# Antibody Fv variants against the sulfur carrier protein ThiS

Bacterial ThiS ends in a glycine, the residue that carries sulfur during thiamine biosynthesis. The antibody Fv examined here covers this tail and the adjoining strands. All structures and all shifts in binding are computed, and none has been checked by experiment.

Target: MKVIINGEPREVSARTVFALLEELGLPPGRIVVEQNAAIVRRDAYQDAPVREGDILELVRIVGGG

Starting Fv: VH: QVQLVQSGAEVKKPGSSVKVSCKASGGNFIILIISWVRQAPGQGLEWMGWIFVVLDLANYAQKFQGRVIITADESSNTAYMELNSLKSEDTAVYYCAKILTGRNRPLGELYLYGMEIWGQGTMVTVSS VL: DIVLTQTPLSLPVSLGDQASISCRSSQSLVGRYGGSPLHWYLQKPGQSPKLLIYKASNRYSGVPDRFSGSGSGTDFTLKISRVEAEDLGVYFCSQNLSEEVYTFGAGTKLELK

This is the structural model for those sequences.
Amino acid sequence: MKVIINGEPREVSARTVFALLEELGLPPGRIVVEQNAAIVRRDAYQDAPVREGDILELVRIVGGG
Amino acid sequence: QVQLVQSGAEVKKPGSSVKVSCKASGGNFIILIISWVRQAPGQGLEWMGWIFVVLDLANYAQKFQGRVIITADESSNTAYMELNSLKSEDTAVYYCAKILTGRNRPLGELYLYGMEIWGQGTMVTVSS
Amino acid sequence: DIVLTQTPLSLPVSLGDQASISCRSSQSLVGRYGGSPLHWYLQKPGQSPKLLIYKASNRYSGVPDRFSGSGSGTDFTLKISRVEAEDLGVYFCSQNLSEEVYTFGAGTKLELK
């Protein structure tokens, strides 16, 4: 399915937010997920569905910049 | 504008614990990163740690690892700092502060800068 | 830990003087994407610290333009072009180069002669 991740179109096979983070190789405990302008809570990652056309912002902390 | 209001002064005996609260208002609590800093009387500032509320992710200064626990309660918009096994040298004013952040949307990165908004401070006195 | 050394520890001034405060880091403070993660605070007597400068040279909102920060690598400077009474207090530098860990300098007390 096609989604937008951090402003870029991407083809993904994941059906949940947790599966998406696994597919992208991102550690769930250090990634904030915004799905369609709403924060997805970490305890909801396994149950939150990813759908065609979703707009996802995946945000990680980076030290001083 | 975010505001941070801390719990009142405490007097503690050596060997006990203290838990200081920091209530946030005027913003979205879950996206805040709340830092804790202390200042012994007449001394400089000493960073203790921070919590990123949405992730329940805490990071601690090495000096305090194992003695400090930083938590947040989203239902009350309140962060907490608990310091265990108190000694007289833990006598200090304890501050909470919101970290100023910047975001790089294309890279999905959140940068941490200085501490932009500070609570009023909580005096903790450890004495026999 | 990264050590920040501030000089001088005490800086006596007259109102209207230019003041310059130094912060030297034990390691180069070059952030991942440029910028130096070095910040400056003022603490007035009986008050909480207030952010003045972030990322070496960016004035925080509401900070007068008589405050300026400069430097890169290991050497950083805070300048006040004309000291006012409200500028008296203790100035701290801080850094957060790696893994979001913070340290502070020992402080520089700006006080009247």

Antibody residues are marked HC (heavy chain) or LC (light chain) and numbered sequentially along each chain. Unmarked residues belong to ThiS.

## 1. HC L57Y+G108H

HC Leu57 in CDR-H2 rests against Arg30, and HC Gly108 in CDR-H3 pairs with the Arg60 backbone. Relative to the starting design, predicted binding is reduced. The tyrosine hydrogen-bonds to Arg30 and the histidine reaches Asn6 and Glu57, but HC Trp50 leaves Ile61 and HC Val54 leaves Val32. The polar gains may not repay this lost hydrophobic packing.

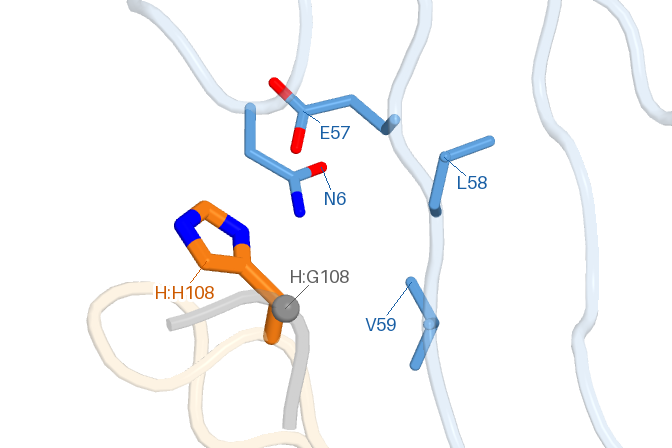
HC G108H near Asn6 and Glu57, with the old side chain gray, the new one orange and target residues blue. Dashes in these pictures mark polar contacts in a single prediction; some don't hold up in repeat predictions, and the text doesn't count them.

## 2. HC F52N+L57R and LC L97G

HC Phe52 covers Val32 and Ile61, HC Leu57 meets Arg30, and LC Leu97 grazes Gly63 and Gly64. The mutant is predicted to destabilize the complex. The asparagine scarcely reaches the hydrophobic pair, the arginine puts positive charge beside Arg30, and the glycine makes no lasting contact. Lost packing and repulsion are both plausible causes.

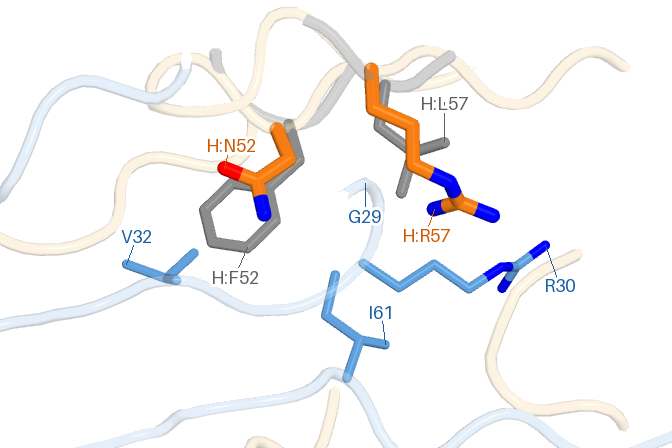
HC F52N+L57R with Arg30, Val32 and Ile61.

## 3. HC L55E+L57Y+L110Y

HC Leu55 lies across Arg30, Ile31 and Val32, its backbone bonded to Arg42, while HC Leu57 touches Arg30. HC Leu110 packs against Ile61 and pairs with the Arg60 and Val62 backbone. Predicted binding is greatly reduced. The glutamate retains only Ile31, whereas both tyrosines keep the old contacts and HC Tyr110 adds Val59. Charge on a largely hydrophobic patch may be costly, as may extra bulk at HC 110.

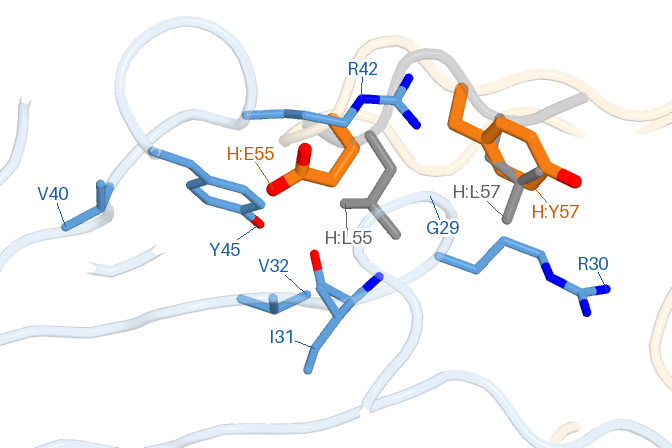
HC L55E+L57Y near Arg30, Ile31, Val32 and Arg42.

## 4. LC G34S

LC Gly34 in CDR-L1 has no persistent contact with ThiS. With serine here, predicted binding is essentially unchanged. The new side chain also stays clear of the target, which probably explains the tolerance. The starting design is retained.

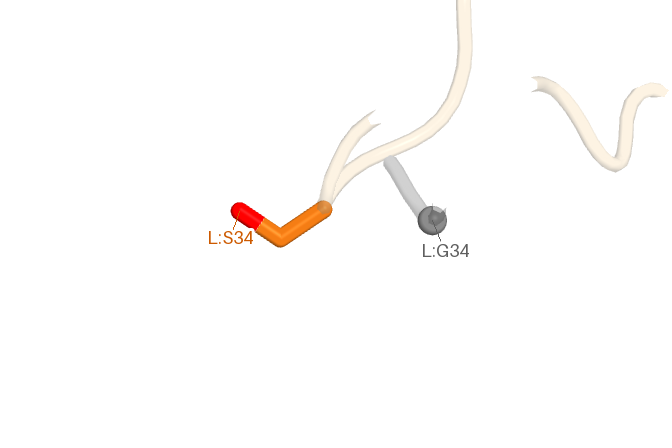
LC G34S, with the old binder superposed on the new pose and no target residue near enough to draw.

## 5. HC L110P

This change replaces only the leucine that touches Ile61 and hydrogen-bonds to the Arg60 and Val62 backbone. It is predicted to destabilize the complex severely. No reliable pose emerges, so new contacts cannot be assigned. Proline lacks an amide hydrogen and restricts the backbone, which would be expected to disrupt strand pairing.

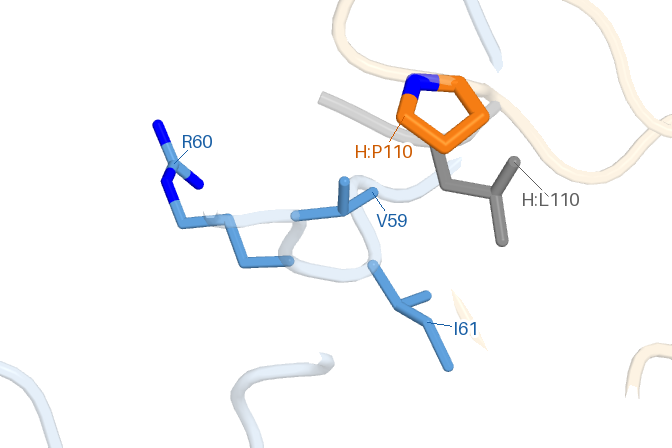
HC L110P, superposed on the earlier design's pose, beside Val59, Arg60 and Ile61.

## 6. HC R105K and LC G31S

HC Arg105 only brushes Asn6 and Glu57, and LC Gly31 only brushes Gly64. Predicted binding is improved, and this mutant becomes the best design so far. The lysine settles against Glu57, the serine hydrogen-bonds to the Gly64 backbone, and LC Arg32 no longer sits near the like-charged Arg60. A small polar group suits a glycine tail, which offers only backbone, though either change could account for the gain.

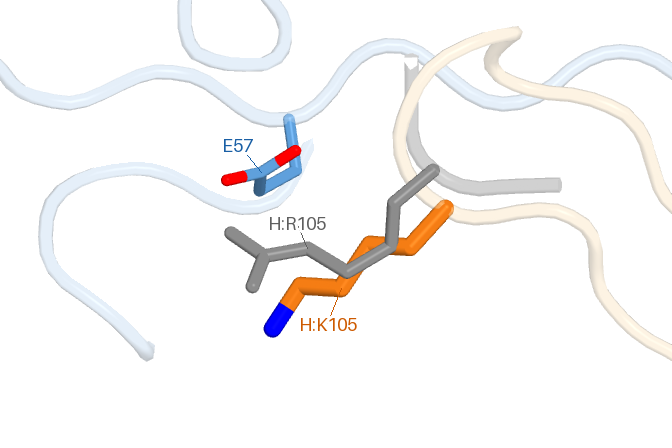
HC R105K beside Glu57.

## 7. HC G108S

Serine alone now replaces the glycine that pairs with Arg60. Against the best design so far, predicted binding is reduced. The pairing survives and the serine hydrogen-bonds to Asn6, but HC Lys105 leaves Glu57, and HC Leu110 and HC Leu112 leave Ile61. Even a small side chain here appears to unseat the loop.

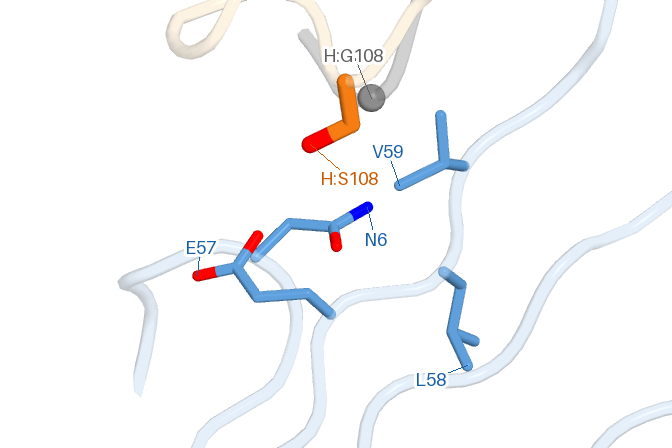
HC G108S near Asn6 and Glu57.

## 8. HC L112I

HC Leu112 in CDR-H3 lies against Ile61 and Gly63. Its isomer leaves predicted binding about the same and is not adopted. Isoleucine keeps Ile61, gives up Gly63 and forms a backbone hydrogen bond with Val62, apparently an even trade.

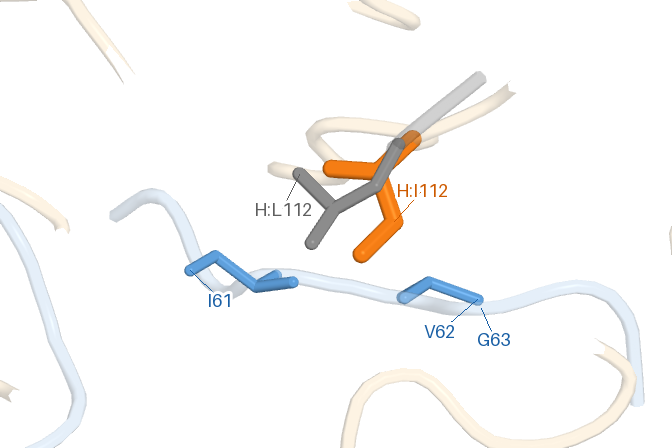
HC L112I with Ile61, Val62 and Gly63.

## 9. HC E109G+L110I+Y111R

HC Glu109 forms a salt bridge with Arg60 and, like HC Tyr111, touches Val62. Between them, HC Leu110 holds Ile61 and pairs with the target strand. A large destabilization of the complex is predicted. The backbone pairing persists and the arginine still meets Val62, but the salt bridge is gone and the isoleucine contacts Val59 in place of Ile61. Backbone bonds alone seem insufficient.

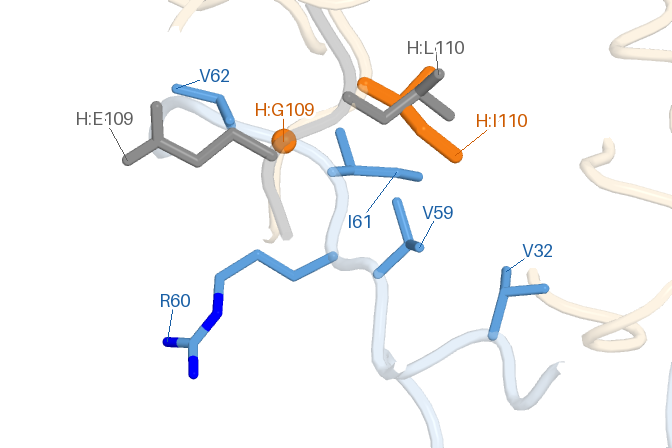
HC E109G+L110I along Val59, Arg60, Ile61 and Val62.

## 10. LC Y33T+N96Y

LC Tyr33 rests on Val62 and Gly65, while LC Asn96 at this stage only skims the tail. Predicted binding is effectively unchanged, and neither change is kept. The threonine loses contact, whereas the new tyrosine lies on Gly63 and bonds to Gly64 through its backbone. Loss and gain may cancel.

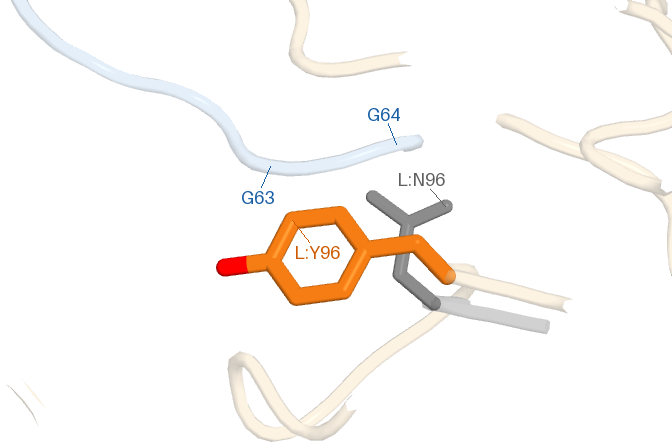
LC N96Y beside Gly63 and Gly64.

## 11. HC V54I+P106G+L112I

HC Val54 touches Val32, HC Pro106 grazes Asn6, and HC Leu112 contacts Ile61 and Gly63. Together the changes are predicted to stabilize the complex, and all are carried forward. HC Ile54 extends to Ile39 and Arg41, and HC Ile112 again bonds to Val62. HC Gly106 makes backbone hydrogen bonds to Gly7 and Glu57, and the HC Leu107 backbone also engages Glu57. Because HC L112I was neutral alone, the gain more likely reflects the longer side chain at HC 54, the freed backbone at HC 106, or both.

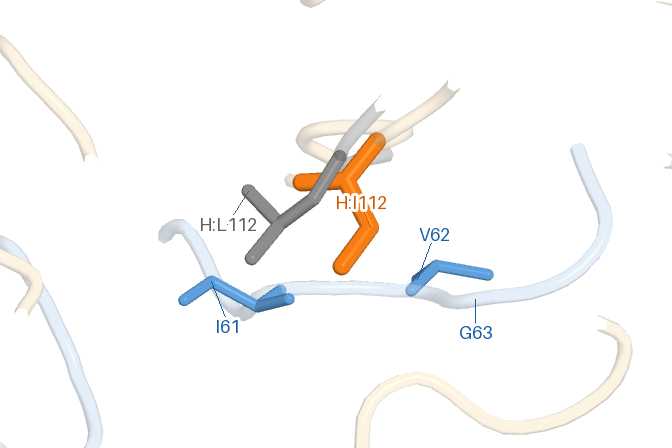
HC L112I next to Ile61, Val62 and Gly63.

## 12. HC I31W

HC Ile31 in CDR-H1 makes no sustained contact with the target. Tryptophan improves predicted binding and joins the best design so far. Its ring spans Val32 and Ile39, although HC Ile54 loses touch with Arg41. The large side chain probably buries hydrophobic surface that isoleucine did not reliably reach.

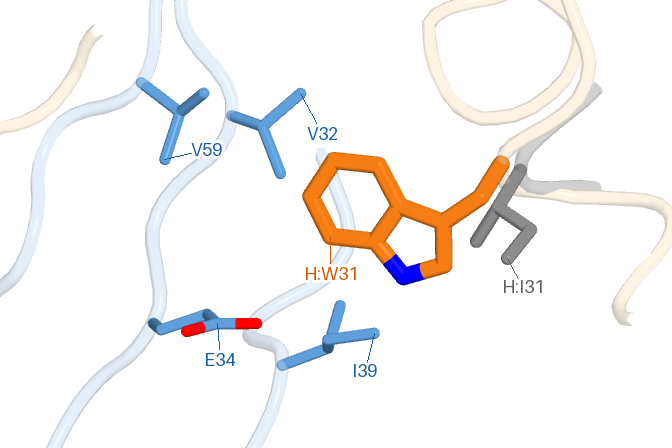
HC I31W with Val32 and Ile39.

## 13. HC G108F and LC L97S

The HC Gly108 backbone now bonds to both Glu57 and Arg60, and LC Leu97 lightly touches Gly63 and Gly64. This pair is predicted to destabilize the complex. The phenylalanine meets Asn6 and the serine pairs with the Gly65 backbone, but HC residues 106 to 108 lose their bonds to Gly7 and Glu57. As with histidine and serine at HC 108, a side chain directed at Asn6 may displace the loop.

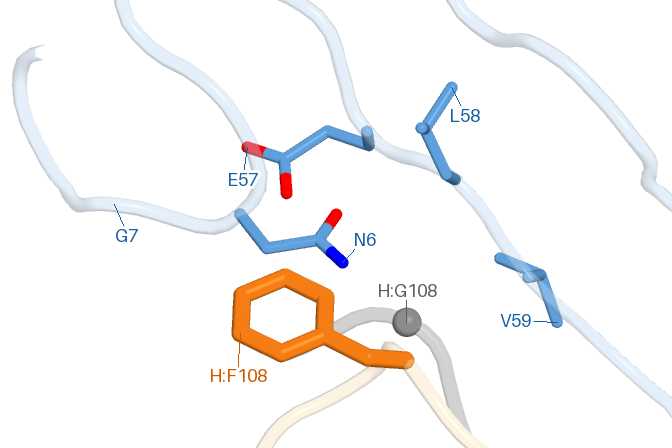
HC G108F near Asn6, Gly7 and Glu57.

## 14. HC F52L and LC Y33A

HC Phe52 bridges Val32 and Ile61, and LC Tyr33 contacts Val62. Predicted binding is roughly unchanged, so the best design so far stands. Leucine keeps only Ile61, and alanine no longer reaches the target. The contacts do not explain why these losses cost so little, although leucine, unlike the earlier asparagine, keeps HC 52 hydrophobic.

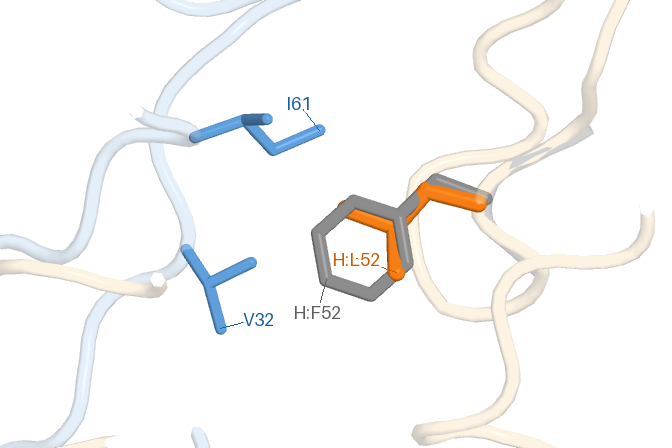
HC F52L with Val32 and Ile61.

## 15. HC W31D+N59W+L110Y

HC Trp31 covers Val32 and Ile39, HC Asn59 has no stable contact, and HC Leu110 holds Ile61 and the neighboring backbone. For this mutant, predicted binding is sharply reduced. The aspartate abandons the hydrophobic patch, HC Trp59 reaches Arg30, and the tyrosine adds Val59 while keeping the old contacts. HC Gly106 also loses Gly7. Removing HC Trp31 probably contributes, and the tyrosine may again be too bulky.

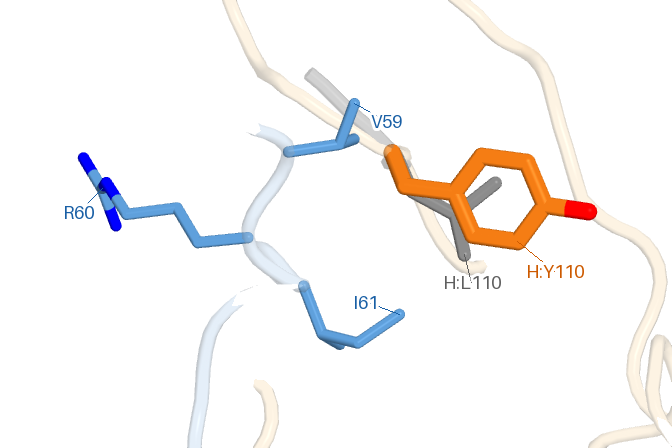
HC L110Y beside Val59, Arg60 and Ile61.

## What the predictions favor

The best design overall is mutant 12, which carries HC I31W+V54I+R105K+P106G+L112I and LC G31S. Its interface is modelled with confidence, and its predicted binding is much improved over the start.

Final Fv: VH: QVQLVQSGAEVKKPGSSVKVSCKASGGNFIWLIISWVRQAPGQGLEWMGWIFVILDLANYAQKFQGRVIITADESSNTAYMELNSLKSEDTAVYYCAKILTGRNKGLGELYIYGMEIWGQGTMVTVSS VL: DIVLTQTPLSLPVSLGDQASISCRSSQSLVSRYGGSPLHWYLQKPGQSPKLLIYKASNRYSGVPDRFSGSGSGTDFTLKISRVEAEDLGVYFCSQNLSEEVYTFGAGTKLELK

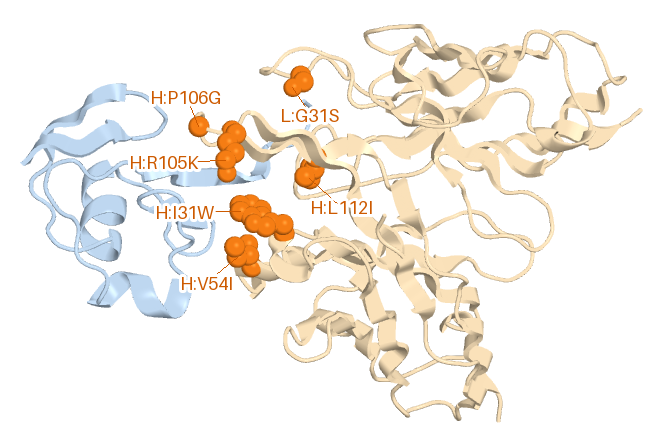
The final complex, with ThiS pale blue, the Fv pale orange and side chains that differ from the start as orange spheres.

The predictions favor a CDR-H3 that pairs with the backbone of Arg60 and Val62 while covering Ile61. Leucine is preferred at HC 110: every mutant replacing it fares far worse, though only proline is tested alone. Glycine is preferred at HC 108 and appears to suit HC 106, letting the loop backbone approach Gly7 and Glu57. HC 112 accepts leucine or isoleucine.

The patch formed by Val32, Ile39 and Ile61 favors hydrophobic partners, with tryptophan at HC 31 the clearest case, alongside phenylalanine or leucine at HC 52, isoleucine at HC 54 and leucine at HC 55. Around it, the model matches opposite charges: HC Glu109 with Arg60, HC Glu74 with Arg41, LC Glu100 with Arg30, and HC Arg103 with Glu34 and Glu57. The glycine tail offers backbone hydrogen bonds to polar residues such as LC Ser31.

The predictions argue against proline in the paired strand, side chains at HC 108 and, less directly, polar residues on the hydrophobic patch or positive charge beside Arg30. A new contact is of little predicted value when it displaces those already made.